The chemical problem at this site was to cover nonpolar side chains on a helix and its neighbouring strand while accommodating the many carboxylates around them. The target was a BON domain-containing protein from Desulfovermiculus, and the binder was a nanobody.

Target sequence, possibly one domain of the protein: MDQDSHRQDPSFQEEMEHLSDEEAEEAIWDRIVDQAEVDMENLHLQCQNGVVSVEGLLPSALQYHELMRVLRDELNLEHVVDRIRIQDEVNLGDDEDLDLYIPDEE

Starting nanobody: EVQLVESGGGLVQAGGSLRLSCAASGSISSNNSMGWYRQAPGKQRVVVASISSGGTADYSNSVKGRFTISRDNAKNTVYLQMNSLKPEDTAVYYCWLFIRPGDFYWGQGTQVTVSS

Co-folded model of the target and the binder:
Amino acid sequence: MDQDSHRQDPSFQEEMEHLSDEEAEEAIWDRIVDQAEVDMENLHLQCQNGVVSVEGLLPSALQYHELMRVLRDELNLEHVVDRIRIQDEVNLGDDEDLDLYIPDEE
Amino acid sequence: EVQLVESGGGLVQAGGSLRLSCAASGSISSNNSMGWYRQAPGKQRVVVASISSGGTADYSNSVKGRFTISRDNAKNTVYLQMNSLKPEDTAVYYCWLFIRPGDFYWGQGTQVTVSS
């Protein structure tokens, strides 16, 4: 199939259908690096049978929303499974919820 | 069942300041983040600022140094102090509250118009 989609790829998901899972992962990763102000140090991205999943830890909700904007709005990915936590939320998931709700009112 | 009500928008001259407020009500987990999007006519929404319940703030590069986000956890209220406003800041500003993926809320927005 002859394509000249070198720029302006509003249907990136259509291009992804022609890529292996590994190629799609790399393409998506490169787009995030290029287009988002996101700390990717603790992120992991996988593509399996056209379903994109992203998981890990982001330092702020701003970066979470920037990542999701790129994935959903720029890349037009409709089925993104996200297992991302914001750094402060990690403390909420432990028996040590006390850090979240310690009465610092004293 | 979370409701968010923005206020503080309006018309202001370039170089001026506005302060937006957003009060959240309803069943809200104490560990959350609040923040602001904006959307200019014909453009996608873009995130502007966020602040965690622990007080950690983050900003888009376009507003760093000009905008300050803060919150009052006892009132579940977030504020956005916008200084040195530019015509490019003209947009509808939406407050949002984020608890976890799938648990995300935003308000109806407040218009900010910056004239030259």

All structures, and the direction of every change in binding, were computed predictions that no measurement confirmed. Numbering ran sequentially along each chain and did not follow an antibody scheme. Each mutant was made from, and compared with, the best design so far, called the incumbent.

The first mutant, F98V+F104V, shortened two aromatic residues in the binder's CDR3. Phe98 had rested against target Tyr64, His65 and Ile86, and Phe104 against His65. The mutant ranked lower than the starting design. It could not be placed reliably on the target, perhaps because the valines were too short to cover the helix.

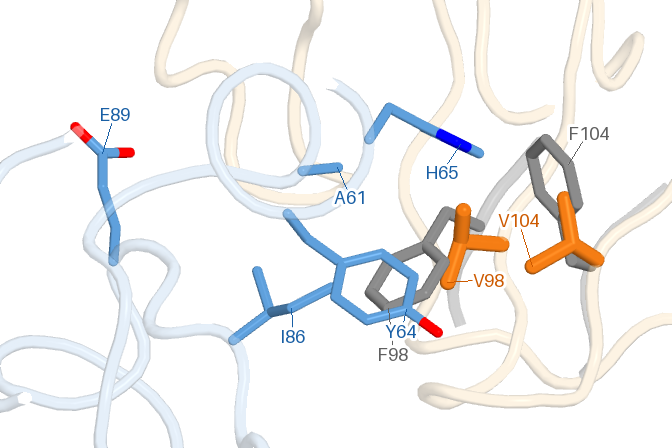
F98V+F104V is shown near target Tyr64, His65 and Ile86, with old side chains gray, new ones orange and target residues blue. In every panel, a dashed line is a polar contact in that particular model; the discussion ignores those that don't recur across predictions.

S30G removed a CDR1 side chain that had no lasting contact with the target. The ranking was essentially unchanged, and the starting design stayed. Gly30 made no lasting contact either, suggesting that the hydroxyl had contributed little.

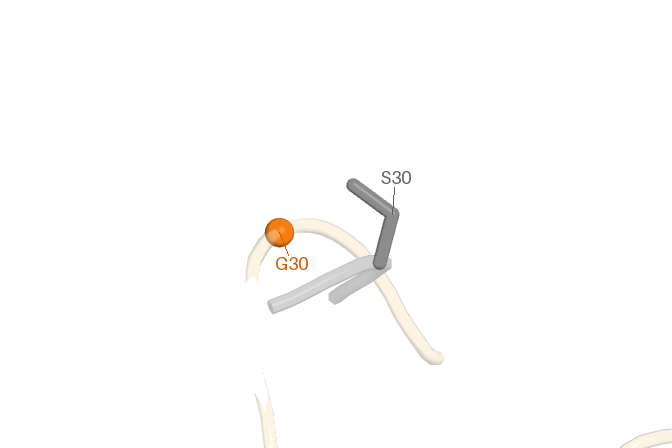
S30G is shown with the old binder overlaid on the new pose and no target residue near enough to draw.

P101R replaced a CDR3 proline that lay against target Tyr64 and Asp82. This mutant ranked higher and became the incumbent. Arg101 formed a salt bridge with Asp82 and a hydrogen bond to the backbone of target Ile84. The pose shifted, and binder Asn61 gained a backbone hydrogen bond to target Glu37. Arginine probably suited this strand because its long, charged side chain could engage both a carboxylate and the main chain.

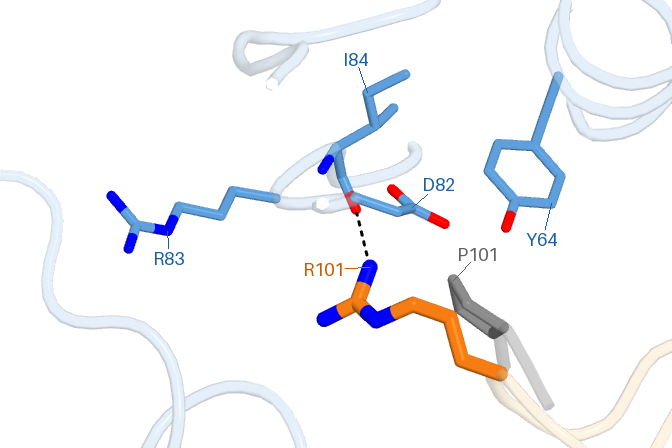
P101R is shown beside target Tyr64, Asp82, Arg83 and Ile84.

F98V was next tested alone, removing a ring that now touched target Tyr64 and Ile86. It ranked far lower, and no dependable pose emerged. With binder Phe104 intact, valine at position 98 was enough to harm this design, possibly through its short reach or branched shape.

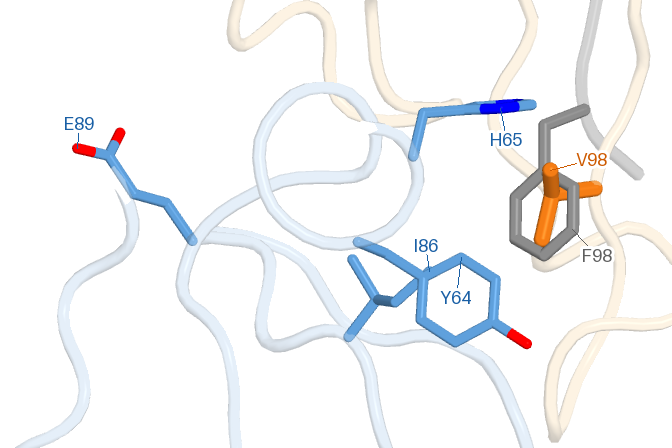
F98V is shown among target Tyr64, His65, Ile86 and Glu89.

T56S+F98L changed the same phenylalanine along with CDR2 Thr56, which had touched and hydrogen-bonded to target Asp88. The pair ranked higher, and both swaps were carried forward. Ser56 still touched Asp88 without the hydrogen bond, while Leu98 kept target Tyr64 but lost Ile86. Binder Val47 gained contact with target Glu66, and binder Arg101 with Tyr64. Binder Ser52 moved its hydrogen bond to the Asp88 backbone, and binder Asp58 lost its bond to target Gln63. Leucine may have let the surfaces settle differently while preserving nonpolar contact, although neither swap was isolated.

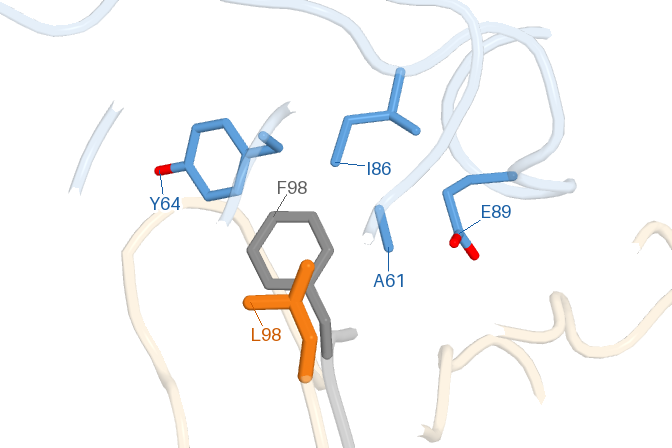
F98L is shown with target Ala61, Tyr64, Ile86 and Glu89.

I99S put a small polar residue at a CDR3 position with no persistent target contact. The mutant ranked far lower and had no reliable pose. Interface contacts did not explain this, but the isoleucine may have supported the loop's shape from within the binder.

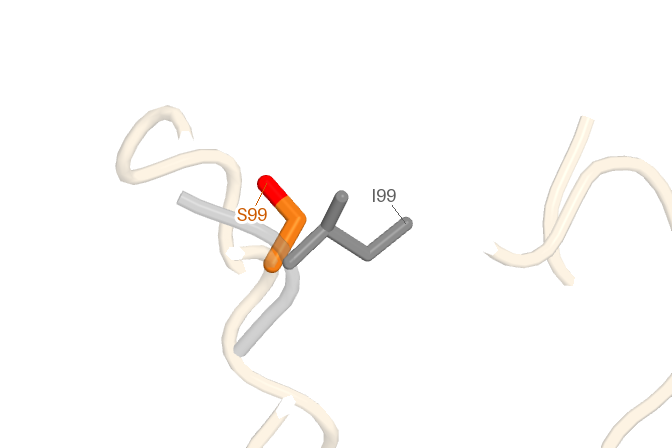
I99S is shown overlaid on the earlier design's pose, with no target residue near enough to draw.

S50I+G54P+G102R altered CDR2 and CDR3 together. Ser50 had sat against target Ala61 and Leu62 and hydrogen-bonded to the Leu62 backbone. Gly54 had no regular partner, and the Gly102 backbone had bonded to target Tyr64. The combination ranked far below the incumbent. In a shifted pose, Ile50 added target His65 to its neighbours, Pro54 met target Leu100, and Arg102 met target Arg72. Both original hydrogen bonds disappeared, as did a salt bridge from binder Arg45 to target Asp73. The extra nonpolar contact and new hydrogen bonds elsewhere apparently failed to compensate.

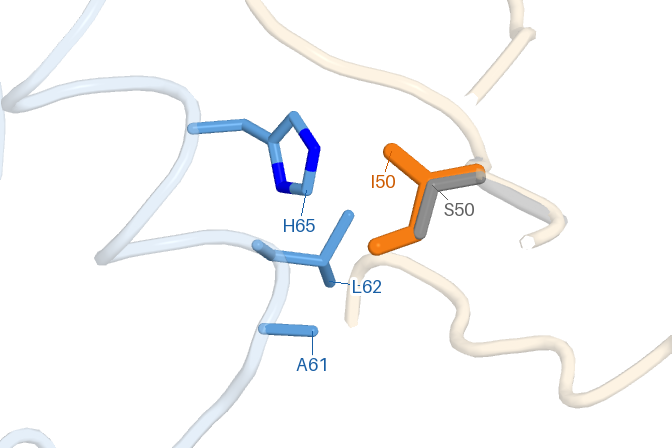
S50I is shown near target Ala61, Leu62 and His65, with the old binder overlaid on the new pose.

S50V+S53T again replaced the serine bonded to target Leu62, together with Ser53, which only grazed target Glu89. A lower ranking followed. The binder adopted a different pose, with Val50 against target Ala61 and His65 and Thr53 lacking a stable partner. Valine has no hydroxyl to offer the Leu62 backbone, a plausible cause, though S53T may also have contributed.

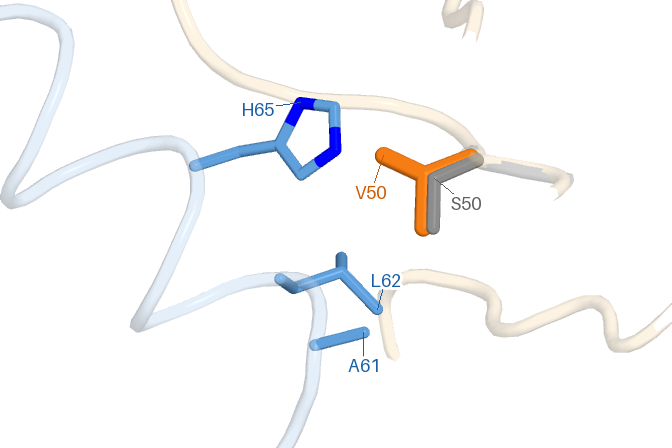
S50V is shown beside target Ala61, Leu62 and His65, with the old binder superimposed on the new pose.

G102M added a side chain where the binder's backbone had hydrogen-bonded to target Tyr64. This mutant ranked lower. Met102 found no lasting contact, binder Arg101 left Tyr64, and binder Ser52 and Ser56 each lost an interaction with target Asp88. Glycine probably permitted a loop conformation or close approach that a side chain hindered.

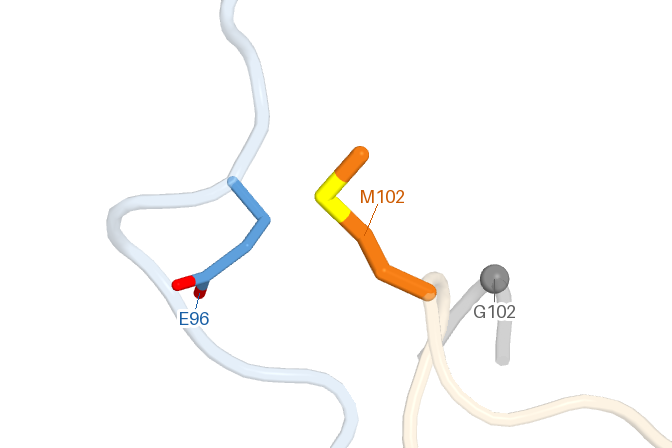
G102M is shown near target Glu96, with the old binder overlaid on the new pose.

L98I exchanged the leucine lying against target Tyr64 for its isomer. It ranked far lower. Ile98 still touched Tyr64, so the contacts offered no explanation. Isoleucine and valine both branch at the beta carbon, whereas leucine and phenylalanine do not, suggesting that this position tolerated bulk beside the backbone poorly.

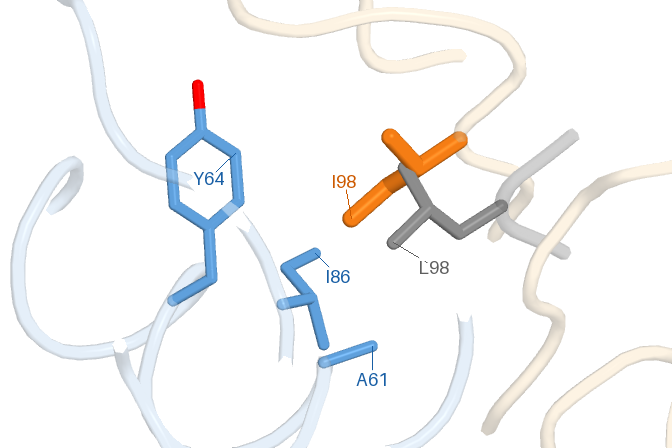
L98I is shown with target Ala61, Tyr64 and Ile86.

S50I+Y59V replaced two binder neighbours of target Leu62: Ser50, which bonded to its backbone, and Tyr59, which merely brushed it. The mutant ranked far lower. Its placement was too uncertain to assign contacts. The result was consistent with a preference for a small hydroxyl-bearing residue at position 50, but could not be separated from the loss of the tyrosine.

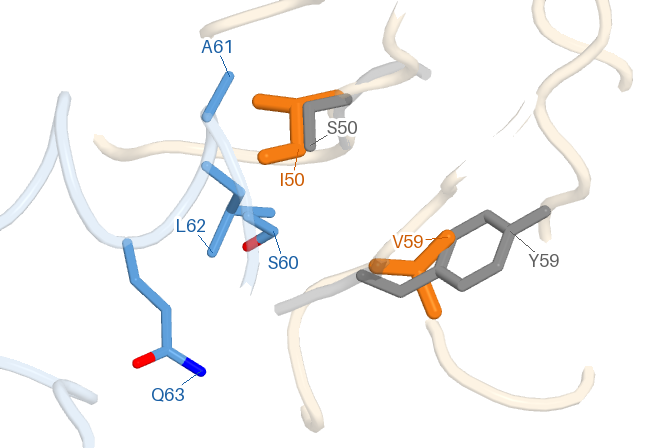
S50I+Y59V is shown on the earlier design's pose, near target Ser60, Ala61, Leu62 and Gln63.

D58E+R101P lengthened an aspartate that hydrogen-bonded to target Ser60 and restored the original CDR3 proline. Arg101 had touched target Tyr64 alongside its bonds to Asp82 and Ile84. These swaps ranked far lower together and yielded no trustworthy pose. Proline could supply neither the salt bridge nor the hydrogen bond, and the longer glutamate may have fitted Ser60 poorly.

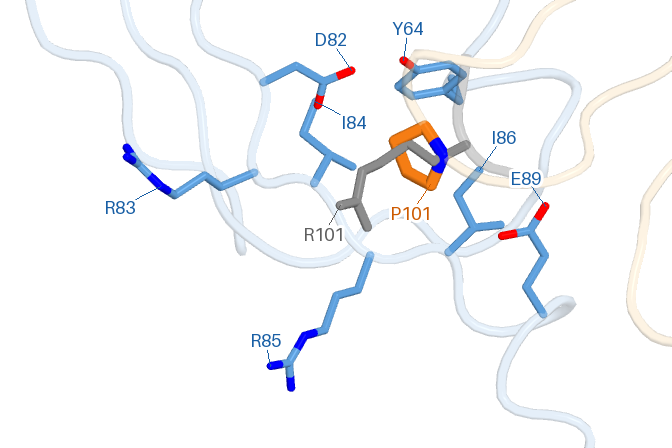
R101P is shown near target Tyr64, Asp82, Arg83 and Ile84.

S50Y+S52R+G102R enlarged three small residues. Ser50 and Ser52 had bonded to the backbones of target Leu62 and Asp88, respectively, and Gly102 to target Tyr64. The resulting design ranked far lower. No arrangement was predicted with confidence. Crowding at these close approaches was a likely cause, despite adding positive charge against an acidic target.

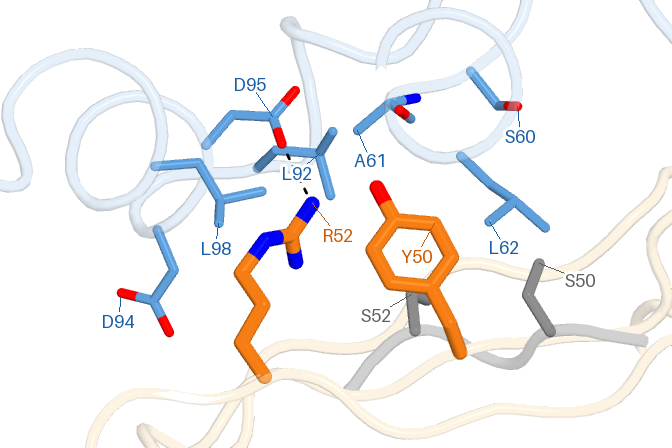
S50Y+S52R is shown with target residues including Ala61, Leu62, Asp94 and Asp95.

R101K+F104S changed the arginine paired with target Asp82 and the phenylalanine resting on target Tyr64 and His65. It ranked below the incumbent. Lys101 retained the salt bridge and bonded to the backbones of target Asp82 and Ile84, but Ser104 scarcely reached His65. In the binder's framework, Arg45 lost its bridge to target Asp73, and Val47 lost contact with target Glu66. Reduced aromatic cover may have mattered, though the lysine could have shared responsibility.

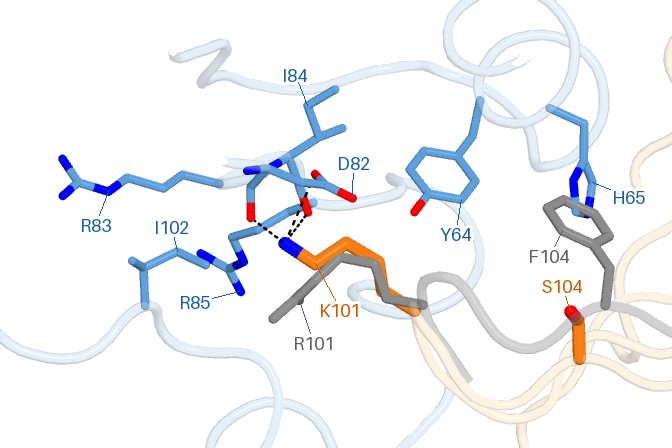
R101K+F104S is shown beside target Tyr64, His65, Asp82 and Ile84.

Y59S+R101K combined the same swap opposite target Asp82 with removal of the tyrosine that skimmed target Leu62. The ranking was lower. Ser59 still skimmed Leu62, and Lys101 kept the salt bridge, the contact with target Tyr64 and the bond to the target Ile84 backbone. Such similar contacts explained little. Both lysine mutants hinted that arginine's broad guanidinium group offered more than charge, but neither tested this alone.

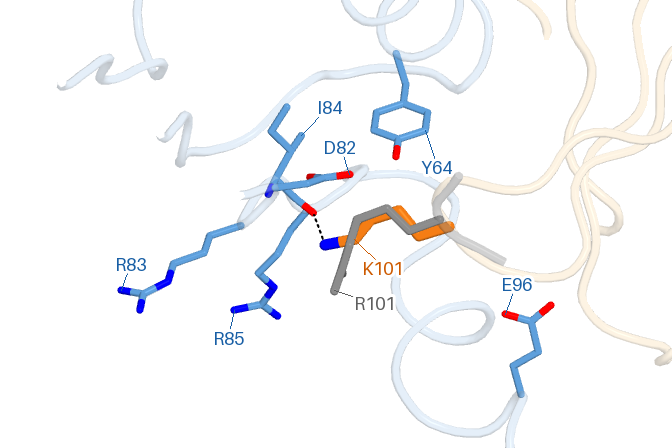
R101K is shown with target Tyr64, Asp82, Arg83 and Ile84.

N31G+G102A removed a CDR1 side chain that lightly touched target Asn91 and added a methyl group to the glycine bonded to target Tyr64. This pair ranked far lower. Gly31 grazed target Val90, and Ala102 had no steady partner. As with G102M, binder Arg101 lost Tyr64 and binder Ser52 lost its bond to the target Asp88 backbone. The recurrence suggested that even a methyl group disturbed the loop, although N31G may have added to the drop.

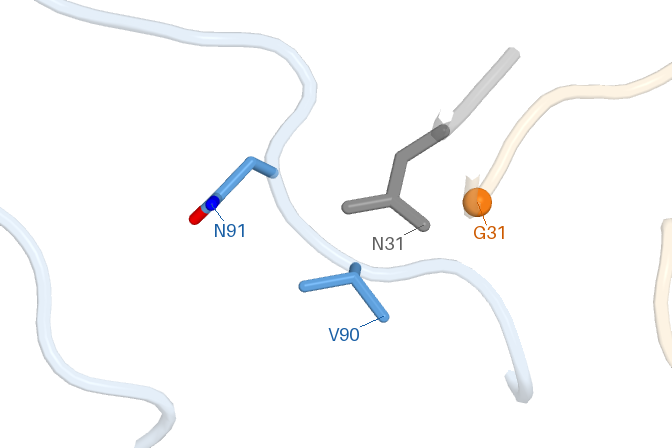
N31G is shown near target Val90 and Asn91.

N31H+S33Y+D103L replaced Asn31, at the edge of contact with target Asn91; Ser33, which hydrogen-bonded to target Glu89; and Asp103, which had no consistent target contact. The mutant ranked higher and became the incumbent. In a shifted pose, Tyr33 lay against target Ala61 and Ile86, His31 brushed target Asp99, and Leu103 remained without a partner. Binder Ser52 bonded to the side chain of target Asp88 instead of its backbone, and binder Arg101 exchanged target Tyr64 for target Ile102. Tyrosine may have helped by covering Ile86, which position 98 no longer reached, and removing Asp103 may have eased charge repulsion. The individual contributions remained unresolved.

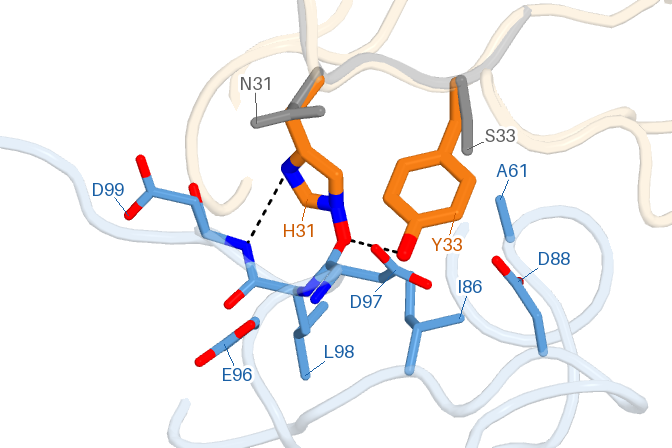
N31H+S33Y is shown near target Ala61, Ile86 and Asp99, with the old binder overlaid on the new pose.

The best design overall therefore carried N31H+S33Y+T56S+F98L+P101R+D103L. It ranked far higher than the start in predicted binding, and its interface was modelled with moderate confidence.

Final nanobody: EVQLVESGGGLVQAGGSLRLSCAASGSISSHNYMGWYRQAPGKQRVVVASISSGGSADYSNSVKGRFTISRDNAKNTVYLQMNSLKPEDTAVYYCWLLIRRGLFYWGQGTQVTVSS

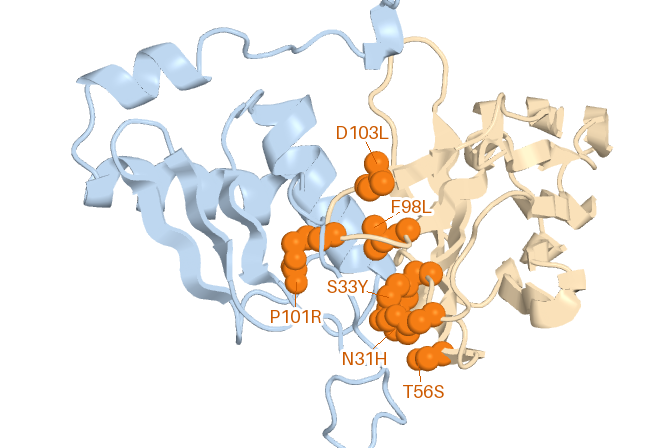
The whole final complex is shown with the target pale blue, the binder pale orange and side chains that differ from the start as orange spheres.

The predictions favored a binder that covered the target's helix with nonpolar side chains and met the surrounding acids with well-placed polar groups. Binder Trp96, Leu98 and Phe104 together covered target Ala61, Tyr64, His65 and Met68, while binder Tyr33 spanned target Ala61 and Ile86. Arginine at binder position 101, engaging target Asp82 and the Ile84 backbone, was the only gain traced to a single swap. Small residues suited the close approaches, where binder Ser50, Ser52, Asp58 and Gly102 hydrogen-bonded to target Leu62, Asp88, Ser60 and Tyr64, respectively. Framework Arg45, Val47 and Asn61 also contacted target Asp73, Glu66 and Glu37, respectively, but, like Trp96, were never varied.

The predictions most directly disfavored beta-branched residues at binder position 98, serine in place of Ile99, and methionine in place of Gly102. Combined swaps also argued against other side chains at 102, larger residues at 50, lysine at 101 and loss of the ring at 104. Overall, they favored leucine at 98, isoleucine at 99, arginine at 101 and glycine at 102, with aromatic cover at 33 and 104 and a small hydroxyl at 50.